# Tuning a minibinder against a general stress protein domain

The target is a general stress protein with an FMN-binding split barrel domain: MDEKEIKKASLELLESAAAAYVTTIDHEGYPQTRCMFNLRNKRKFPKLVEIFENHTDDFMVLFTTNTSSSKISQIKKNPAVCAYYCKPDEFHGLMLSGNVEIVDDHRVREQIWHEGWERYYATGPNDPDHTVLRFLPTKAKGWYKGQAFKFEFTSTKRE

The starting minibinder has 71 residues: DDFDYDSMQLLQKKINEDGIIFSKYYIKDKDGKKYYLSVLYDPETKEVTAMAKPEANGKPKPVKVDFKYLQ

The two are predicted to dock like this:
Amino acid sequence: MDEKEIKKASLELLESAAAAYVTTIDHEGYPQTRCMFNLRNKRKFPKLVEIFENHTDDFMVLFTTNTSSSKISQIKKNPAVCAYYCKPDEFHGLMLSGNVEIVDDHRVREQIWHEGWERYYATGPNDPDHTVLRFLPTKAKGWYKGQAFKFEFTSTKRE
Amino acid sequence: DDFDYDSMQLLQKKINEDGIIFSKYYIKDKDGKKYYLSVLYDPETKEVTAMAKPEANGKPKPVKVDFKYLQ
């Protein structure tokens, strides 16, 4: 199975997985994992499809989270993150690894906003407890059709 | 922007491991209009970031809140 086929299947999994399982590193060096919205899911978040399709990196991911959460404190100290996506019944899994960044742009907070999120962020998209994370993975690994795979995203370090 | 701080009721308070404090309040202005107030305090920078949203249908707005009222 070639890398092009694996990347295509991985992107399809990313766009259909029910949740993202995101791991951060605490101050003691232990992994901490929680379930987060998979904003790449085309069925659940159809309004965001254009944002992701217009981005130059096919595997870019956005997350919404509480500014006051422990994961934000962990990310500020160590931005290394793993985001995992899977369909267990198909034995298809995708682990994305890289550094996450905190997005300081009110327009992004407003663009990703969905009706009903007032229950998490009572004063709307610019609630001070609303933080958006952008994740540009550098490595991928997982399982597909009974085979382990891995691939790297091209580094675009620009000077 | 003229809040009646005697009406202020704490609804939620969270402190993370960096000492960042998020608090949510119910508060009225001096005309009796009701708001939710979300406040983030960073003890390292001493910055207070606050948003108020009318309880009735209305647009959120940034507000200034003196730190002394958050305790």
């Amino acid at each position: 199975m070639d890398e092009k086929e694996i990347k295509k299947a991985s992107l399809e999994l990313l766009e259909s997985a029910a949740a993202a399982y995101v791991t951060t590193i605490d101050h003691e060096g232990y992994p901490q994992t929680r379930c987060m919205f998979n904003l790449r899911n085309k069925r659940k978040f159809p309004k965001l499809v254009e944002i992701f399709e217009n981005h130059t990196d096919d595997f870019m991911v956005l997350f919404t989270t509480n500014t006051s959460s422990s994961k934000i404190s962990q990310i500020k100290k160590n931005p290394a993150v793993c985001a995992y996506y899977c369909k267990p019944d198909e034995f298809h899994g995708l682990m994305l690894s890289g550094n996450v960044e905190i997005v300081d742009d009110h327009r992004v907070r407003e663009q990703i906003w969905h009706e009903g999120w007032e229950r998490y962020y009572a004063t709307g998209p610019n609630d001070p407890d609303h933080t958006v994370l952008r994740f540009l993975p550098t490595k991928a690994k997982g399982w597909y059709k009974g085979q382990a795979f891995k691939f790297e995203f091209t580094s675009t370090k620009r000077e | 922007d003229d809040f009646d701080y005697d009406s202020m009721q704490l609804l939620q308070k969270k402190i993370n491991e960096d000492g960042i404090i998020f608090s949510k309040y119910y508060i009225k202005d001096k005309d009796g209009k009701k708001y939710y107030l979300s406040v983030l305090y960073d003890p390292e920078t001493k910055e207070v970031t606050a948003m108020a949203k009318p309880e009735a249908n209305g647009k959120p707005k940034p507000v200034k809140v003196d730190f002394k009222y958050l305790q």

The site is mostly loops. One part of it runs from target N66 through T67 and S68 to the helical S70 and S73, and the other spans A122 to D129. The binder presents four strands and nearby loops to this surface. All structures and binding effects here come from computation, not measurement.

Each variant is compared with the parent sequence, meaning the best design so far. Mutations are always in the binder.

## Around target S73, A122 and T123

The first variant combines N16D and E17Q. Binder N16, on strand 1, rests against target S68 and hydrogen bonds to S73, while the loop residue E17 touches S73 and hydrogen bonds to target H27. With both mutations present, the binder's hold is predicted to loosen, so the parent stays. No reliable binding arrangement emerges. Shifting the negative charge by one position may disturb these polar contacts, but either mutation could be responsible.

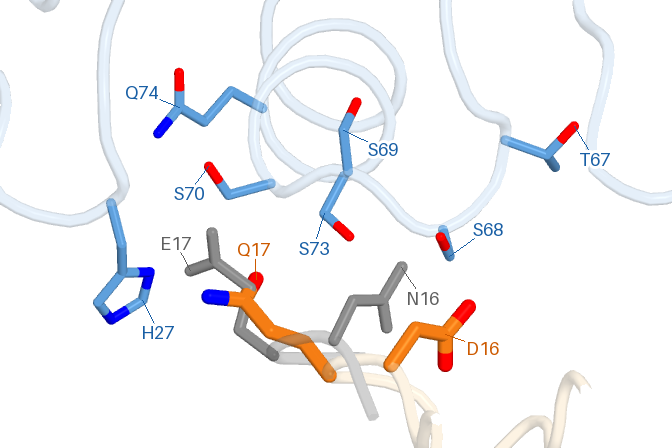
N16D and E17Q near target H27, S68 and S73, with old side chains in gray, new ones in orange and target residues in blue. In every panel, a dashed line is a polar contact in that particular model; the text follows the consensus of the predictions, so the two can differ.

K53F replaces a strand 4 lysine that lies against target T123. Predicted binding under K53F is severely impaired, and the mutation is dropped. The model cannot place the binder with confidence. A rigid ring may fit poorly where lysine offers a flexible chain and a charged tip.

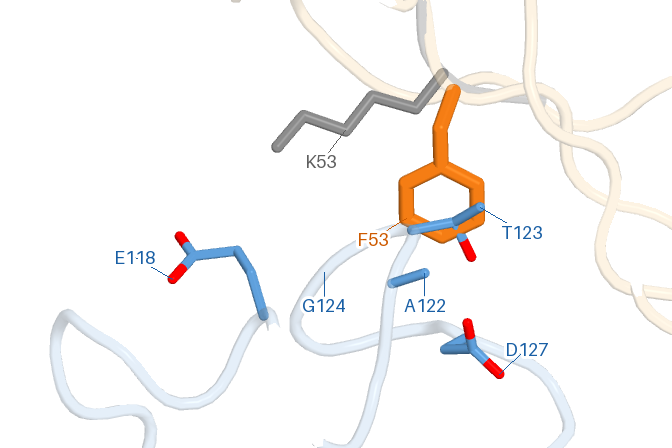
K53F overlaid on the parent's pose, near target E118, T123 and D127.

K24L changes a strand 2 lysine that leans on target A122. If it is introduced, binding is expected to improve, and this variant becomes the parent sequence. L24 keeps the A122 contact, and binder S38 now touches and hydrogen bonds to target T123. Leucine probably suits alanine's methyl group better than a charged residue does.

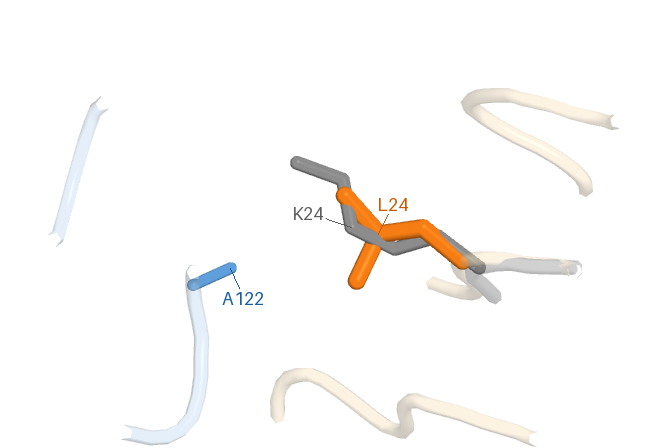
K24L beside target A122.

Next comes S38L, on strand 3. The serine hydrogen bonds to target T123 and D127 and sits against T123 and P128. When S38L enters the parent, predicted binding declines sharply, and serine is retained. There is no dependable model of the complex. Leucine lacks the hydroxyl and adds bulk, so it likely both loses the hydrogen bonds and crowds the target loop.

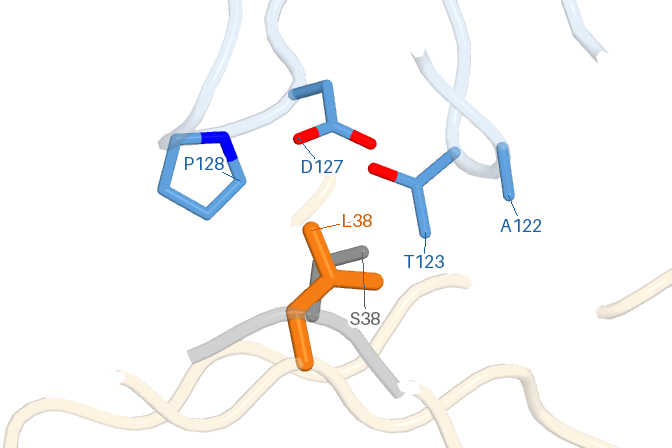
S38L among target A122, T123, D127 and P128.

## The flanks of the interface

E17L removes the glutamate that hydrogen bonds to target H27 and lies against H27 and S73. This mutation is expected to weaken the complex and is not kept. L17 finds no lasting partner on the target. Both uncharged replacements so far occur in weaker variants, which suggests that this polar edge prefers an acid.

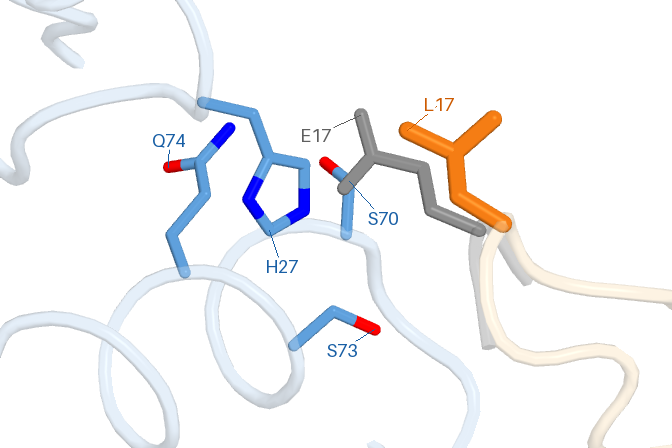
E17L near target H27, S70 and S73.

L24A and P60V alter the leucine on target A122 and a loop proline on target T123. With this pair in place, the modelled hold loosens, and the parent is unchanged. V60 still touches T123, but A24 no longer reaches the target steadily, and binder S38 loses its hydrogen bond to T123. Alanine is probably too short, although losing proline's rigidity may also contribute.

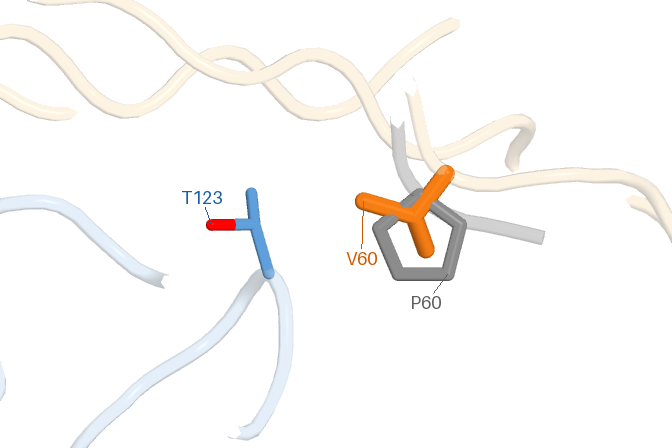
P60V beside target T123.

## The sheet facing target T123 to D129

The next variant carries F22L, L40K, M51F and A52I. Binder F22 lies against target D129, L40 against P128, and M51 against T123 and N126, while A52 only grazes T123. Predicted binding under these mutations is greatly impaired, and none is kept. The binder's placement becomes uncertain. Putting a charge against the nonpolar ring of P128 is one plausible cause, but the reshaped side chains around it could matter as much.

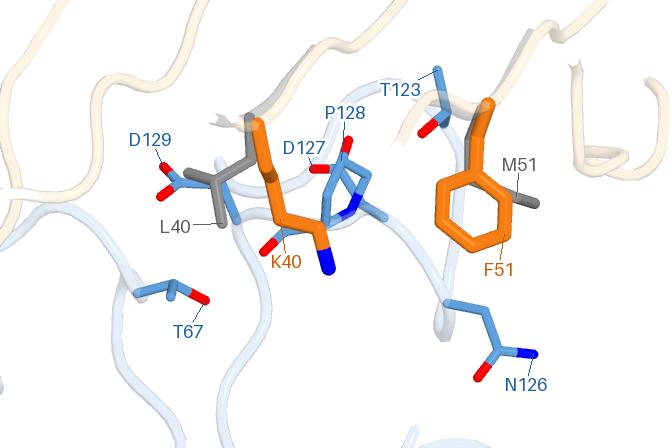
L40K and M51F overlaid on the parent's pose, near target T123, N126 and P128.

K14Q, S38P, M51A and A56D arrive together. Binder K14 forms a salt bridge with target D129, S38 hydrogen bonds to T123 and D127, and M51 covers T123 and N126. A56, in a loop, has no regular target contact. If these mutations are introduced, binding is expected to weaken greatly, so the parent stands. No trustworthy complex results. The set removes a charge, a hydroxyl and a long nonpolar chain, and proline may also distort strand 3.

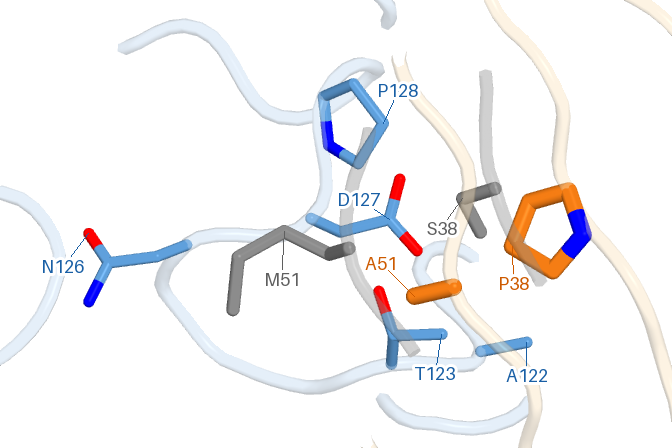
S38P and M51A near target T123, N126, D127 and P128.

Another variant joins D18T, F22E, S38L and K53R. In the parent, binder D18 hydrogen bonds to target S73, F22 meets D129, and S38 bonds to T123 and D127. K53 touches T123 and forms a salt bridge with target E118. When all four mutations are made, predicted binding falls steeply, and they are discarded. The binding mode is unresolved. S38L is already very damaging alone, so little can be learned about the others, though E22 could repel D129.

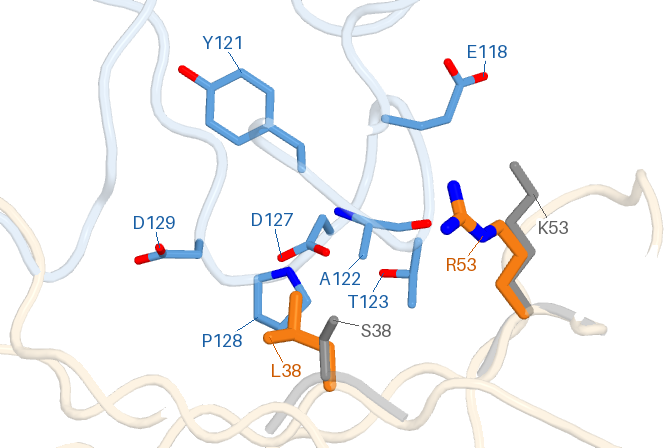
S38L and K53R overlaid on the parent's pose, near target E118, T123 and D127.

## Contacts with target S73 and P128

E17D shortens the acid that contacts target H27 and S73, and its companion L40M replaces the leucine on target P128. The pair is expected to strengthen the complex, and both mutations join the parent sequence. D17 touches S73 without bonding to H27, and M40 stays on P128. Binder K14 now lies against target S68, and F22 against T67 and S68.

Meanwhile, binder N16 and D18 lose their hydrogen bonds to S73, and S38 loses its bond to T123. Closer packing may outweigh these losses, with aspartate preserving the charge and flexible methionine letting the sheet settle. Neither mutation can be credited alone.

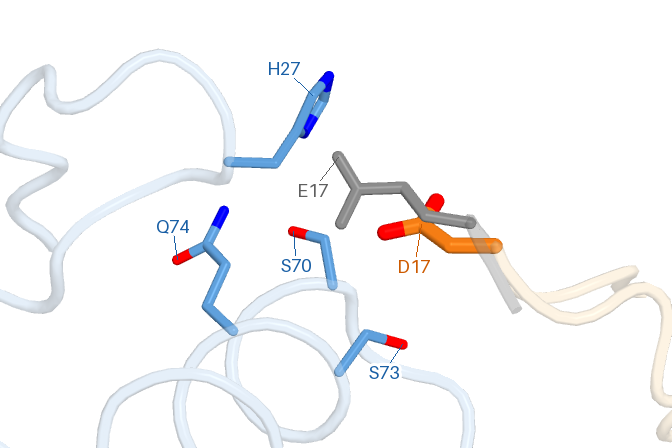
E17D near target H27, S70 and S73.

N16G and M40F change the residues resting on target S68 and P128, respectively. With both present, the predicted hold loosens drastically, so the parent is retained. The model settles on no convincing arrangement. Glycine removes a side chain and may destabilize strand 1, while phenylalanine may be too bulky and stiff beside P128.

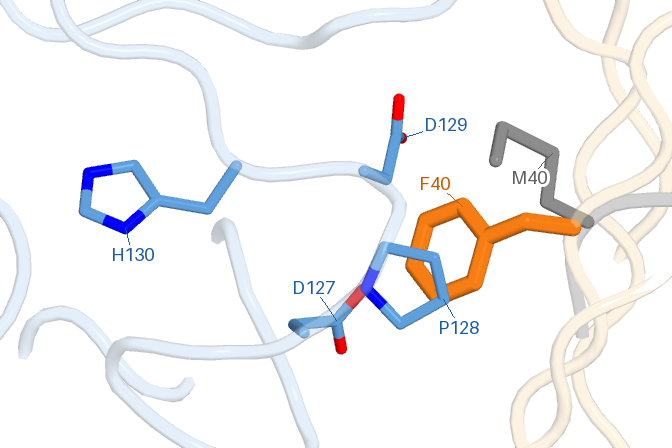
M40F overlaid on the parent's pose, near target D127, P128 and D129.

## Strands 3 and 4 and their surroundings

Y36K, V39A, E44K and E47K are tested together. On strand 3, binder Y36 only brushes target T123, and V39 only brushes P128. E44 and E47 make no consistent target contact. Predicted binding under this set is improved, and all four mutations pass into the parent sequence. K36 lightly touches A122 and T123, A39 remains marginal, and K44 and K47 still lack steady partners. Binder S38 loses contact with P128, and M51 with D127.

The contacts do not explain the gain. Added positive charge might complement target E118, D127 and D129 from a distance, but this is only an inference.

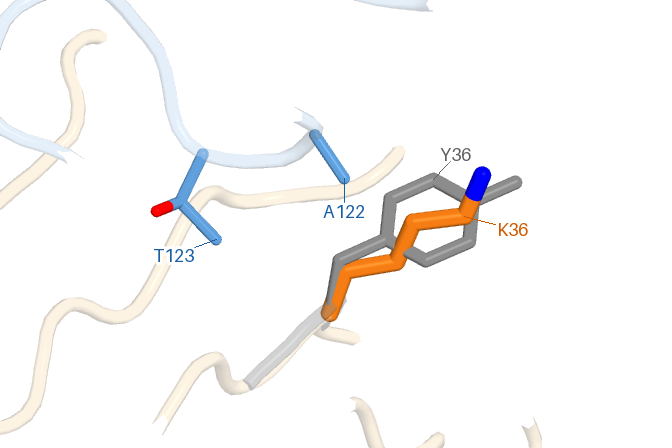
Y36K near target A122 and T123.

L37Q and S38E alter neighbors on strand 3. L37 makes only glancing contact with target T123, whereas S38 sits against it and hydrogen bonds to D127. If both are introduced, binding is expected to weaken markedly, and the variant is set aside. It yields no credible placement on the target. Glutamate would bring bulk and a like charge to D127, although L37Q may also unsettle the binder's fold.

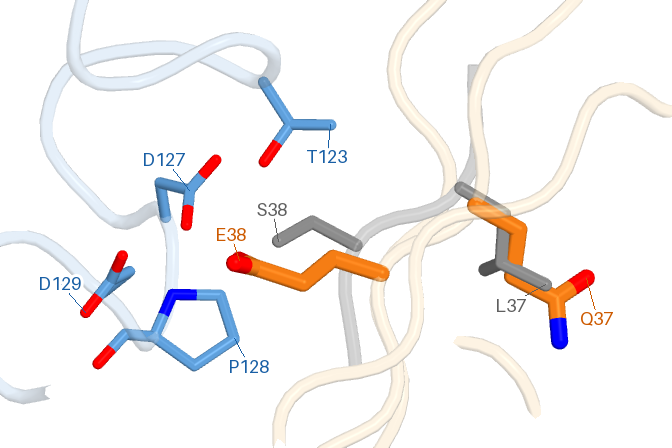
L37Q and S38E overlaid on the parent's pose, near target T123, D127 and P128.

The next combination is F22M, A39P, K53Y and P60G. Binder F22 spans target T67, S68 and D129, A39 skims P128, and K53 and P60 both meet T123. When these mutations enter the parent, modelled binding declines heavily, and none carries forward. The complex is too uncertain to read. Tyrosine at 53 echoes the unfavorable phenylalanine, while proline in a strand and glycine in a loop could each disturb the backbone.

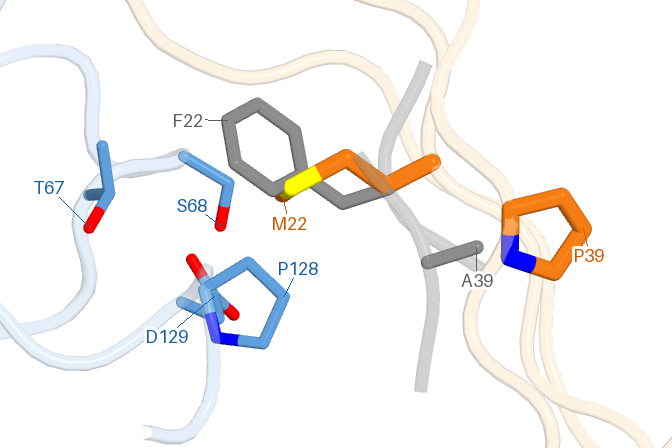
F22M and A39P overlaid on the parent's pose, near target T67, S68, P128 and D129.

F22E accompanies three strand 4 mutations, A50R, M51Q and K53S. Binder F22 covers target T67, S68 and D129, A50 is at the fringe of P128, M51 lies on N126 and P128, and K53 lies on T123. This set is expected to weaken the complex substantially, so the parent remains. The binder adopts a different pose, with R50 touching T123 and hydrogen bonding to the backbone of A122. E22, Q51 and S53 have no stable target contacts, so arginine's new bond apparently cannot compensate for the lost packing.

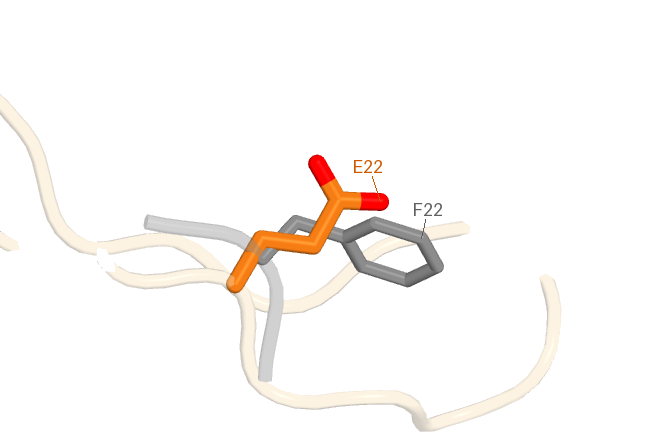
F22E with the parent overlaid on the variant's pose, where no target residue is near enough to draw.

S38W replaces the serine that touches target T123 and hydrogen bonds to D127. With tryptophan here, the predicted hold loosens greatly, and serine stays. No well-defined complex appears. As with leucine, the likely problem is too much bulk and no hydroxyl for D127.

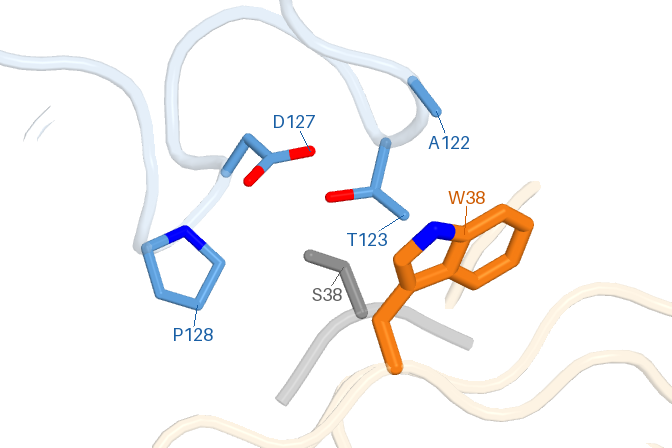
S38W among target A122, T123, D127 and P128.

## The complete interface

The best design carries E17D, K24L, Y36K, V39A, L40M, E44K and E47K. It is predicted to bind far better than the starting binder, and its interface is modelled with confidence.

Its sequence is: DDFDYDSMQLLQKKINDDGIIFSLYYIKDKDGKKYKLSAMYDPKTKKVTAMAKPEANGKPKPVKVDFKYLQ

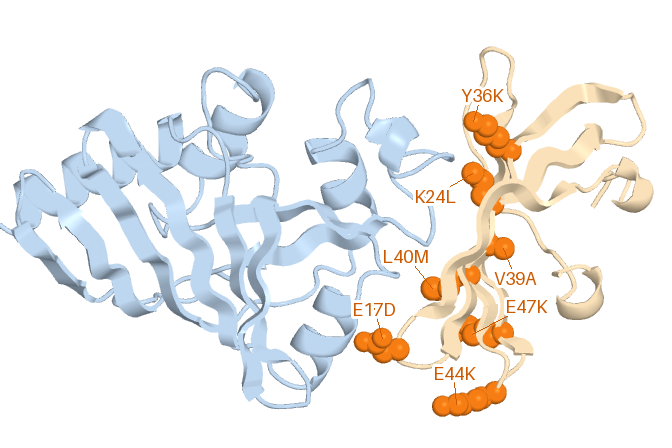
The final complex, with the target in pale blue, the binder in pale orange and side chains that differ from the start as orange spheres.

The predictions favor a binder sheet that covers the target's A122 to D129 loop, with small, polar S38 hydrogen bonding to D127 and K14 pairing with D129. Around these, they favor leucine at 24 on A122 and flexible K53 on T123, beside P60. Methionines at 40 and 51 join T49 over P128, and the ring of F22 spans T67, S68 and D129. At the polar edge, N16 meets S68 and an acid at 17 meets S73. Extra lysines at the periphery may help.

The clearest things to avoid are bulk at 38, phenylalanine at 53 and leucine at 17. Evidence from combined mutations also argues, less firmly, against shrinking 24, putting acids opposite D127 or D129, placing lysine or phenylalanine at 40, and introducing proline into strand 3.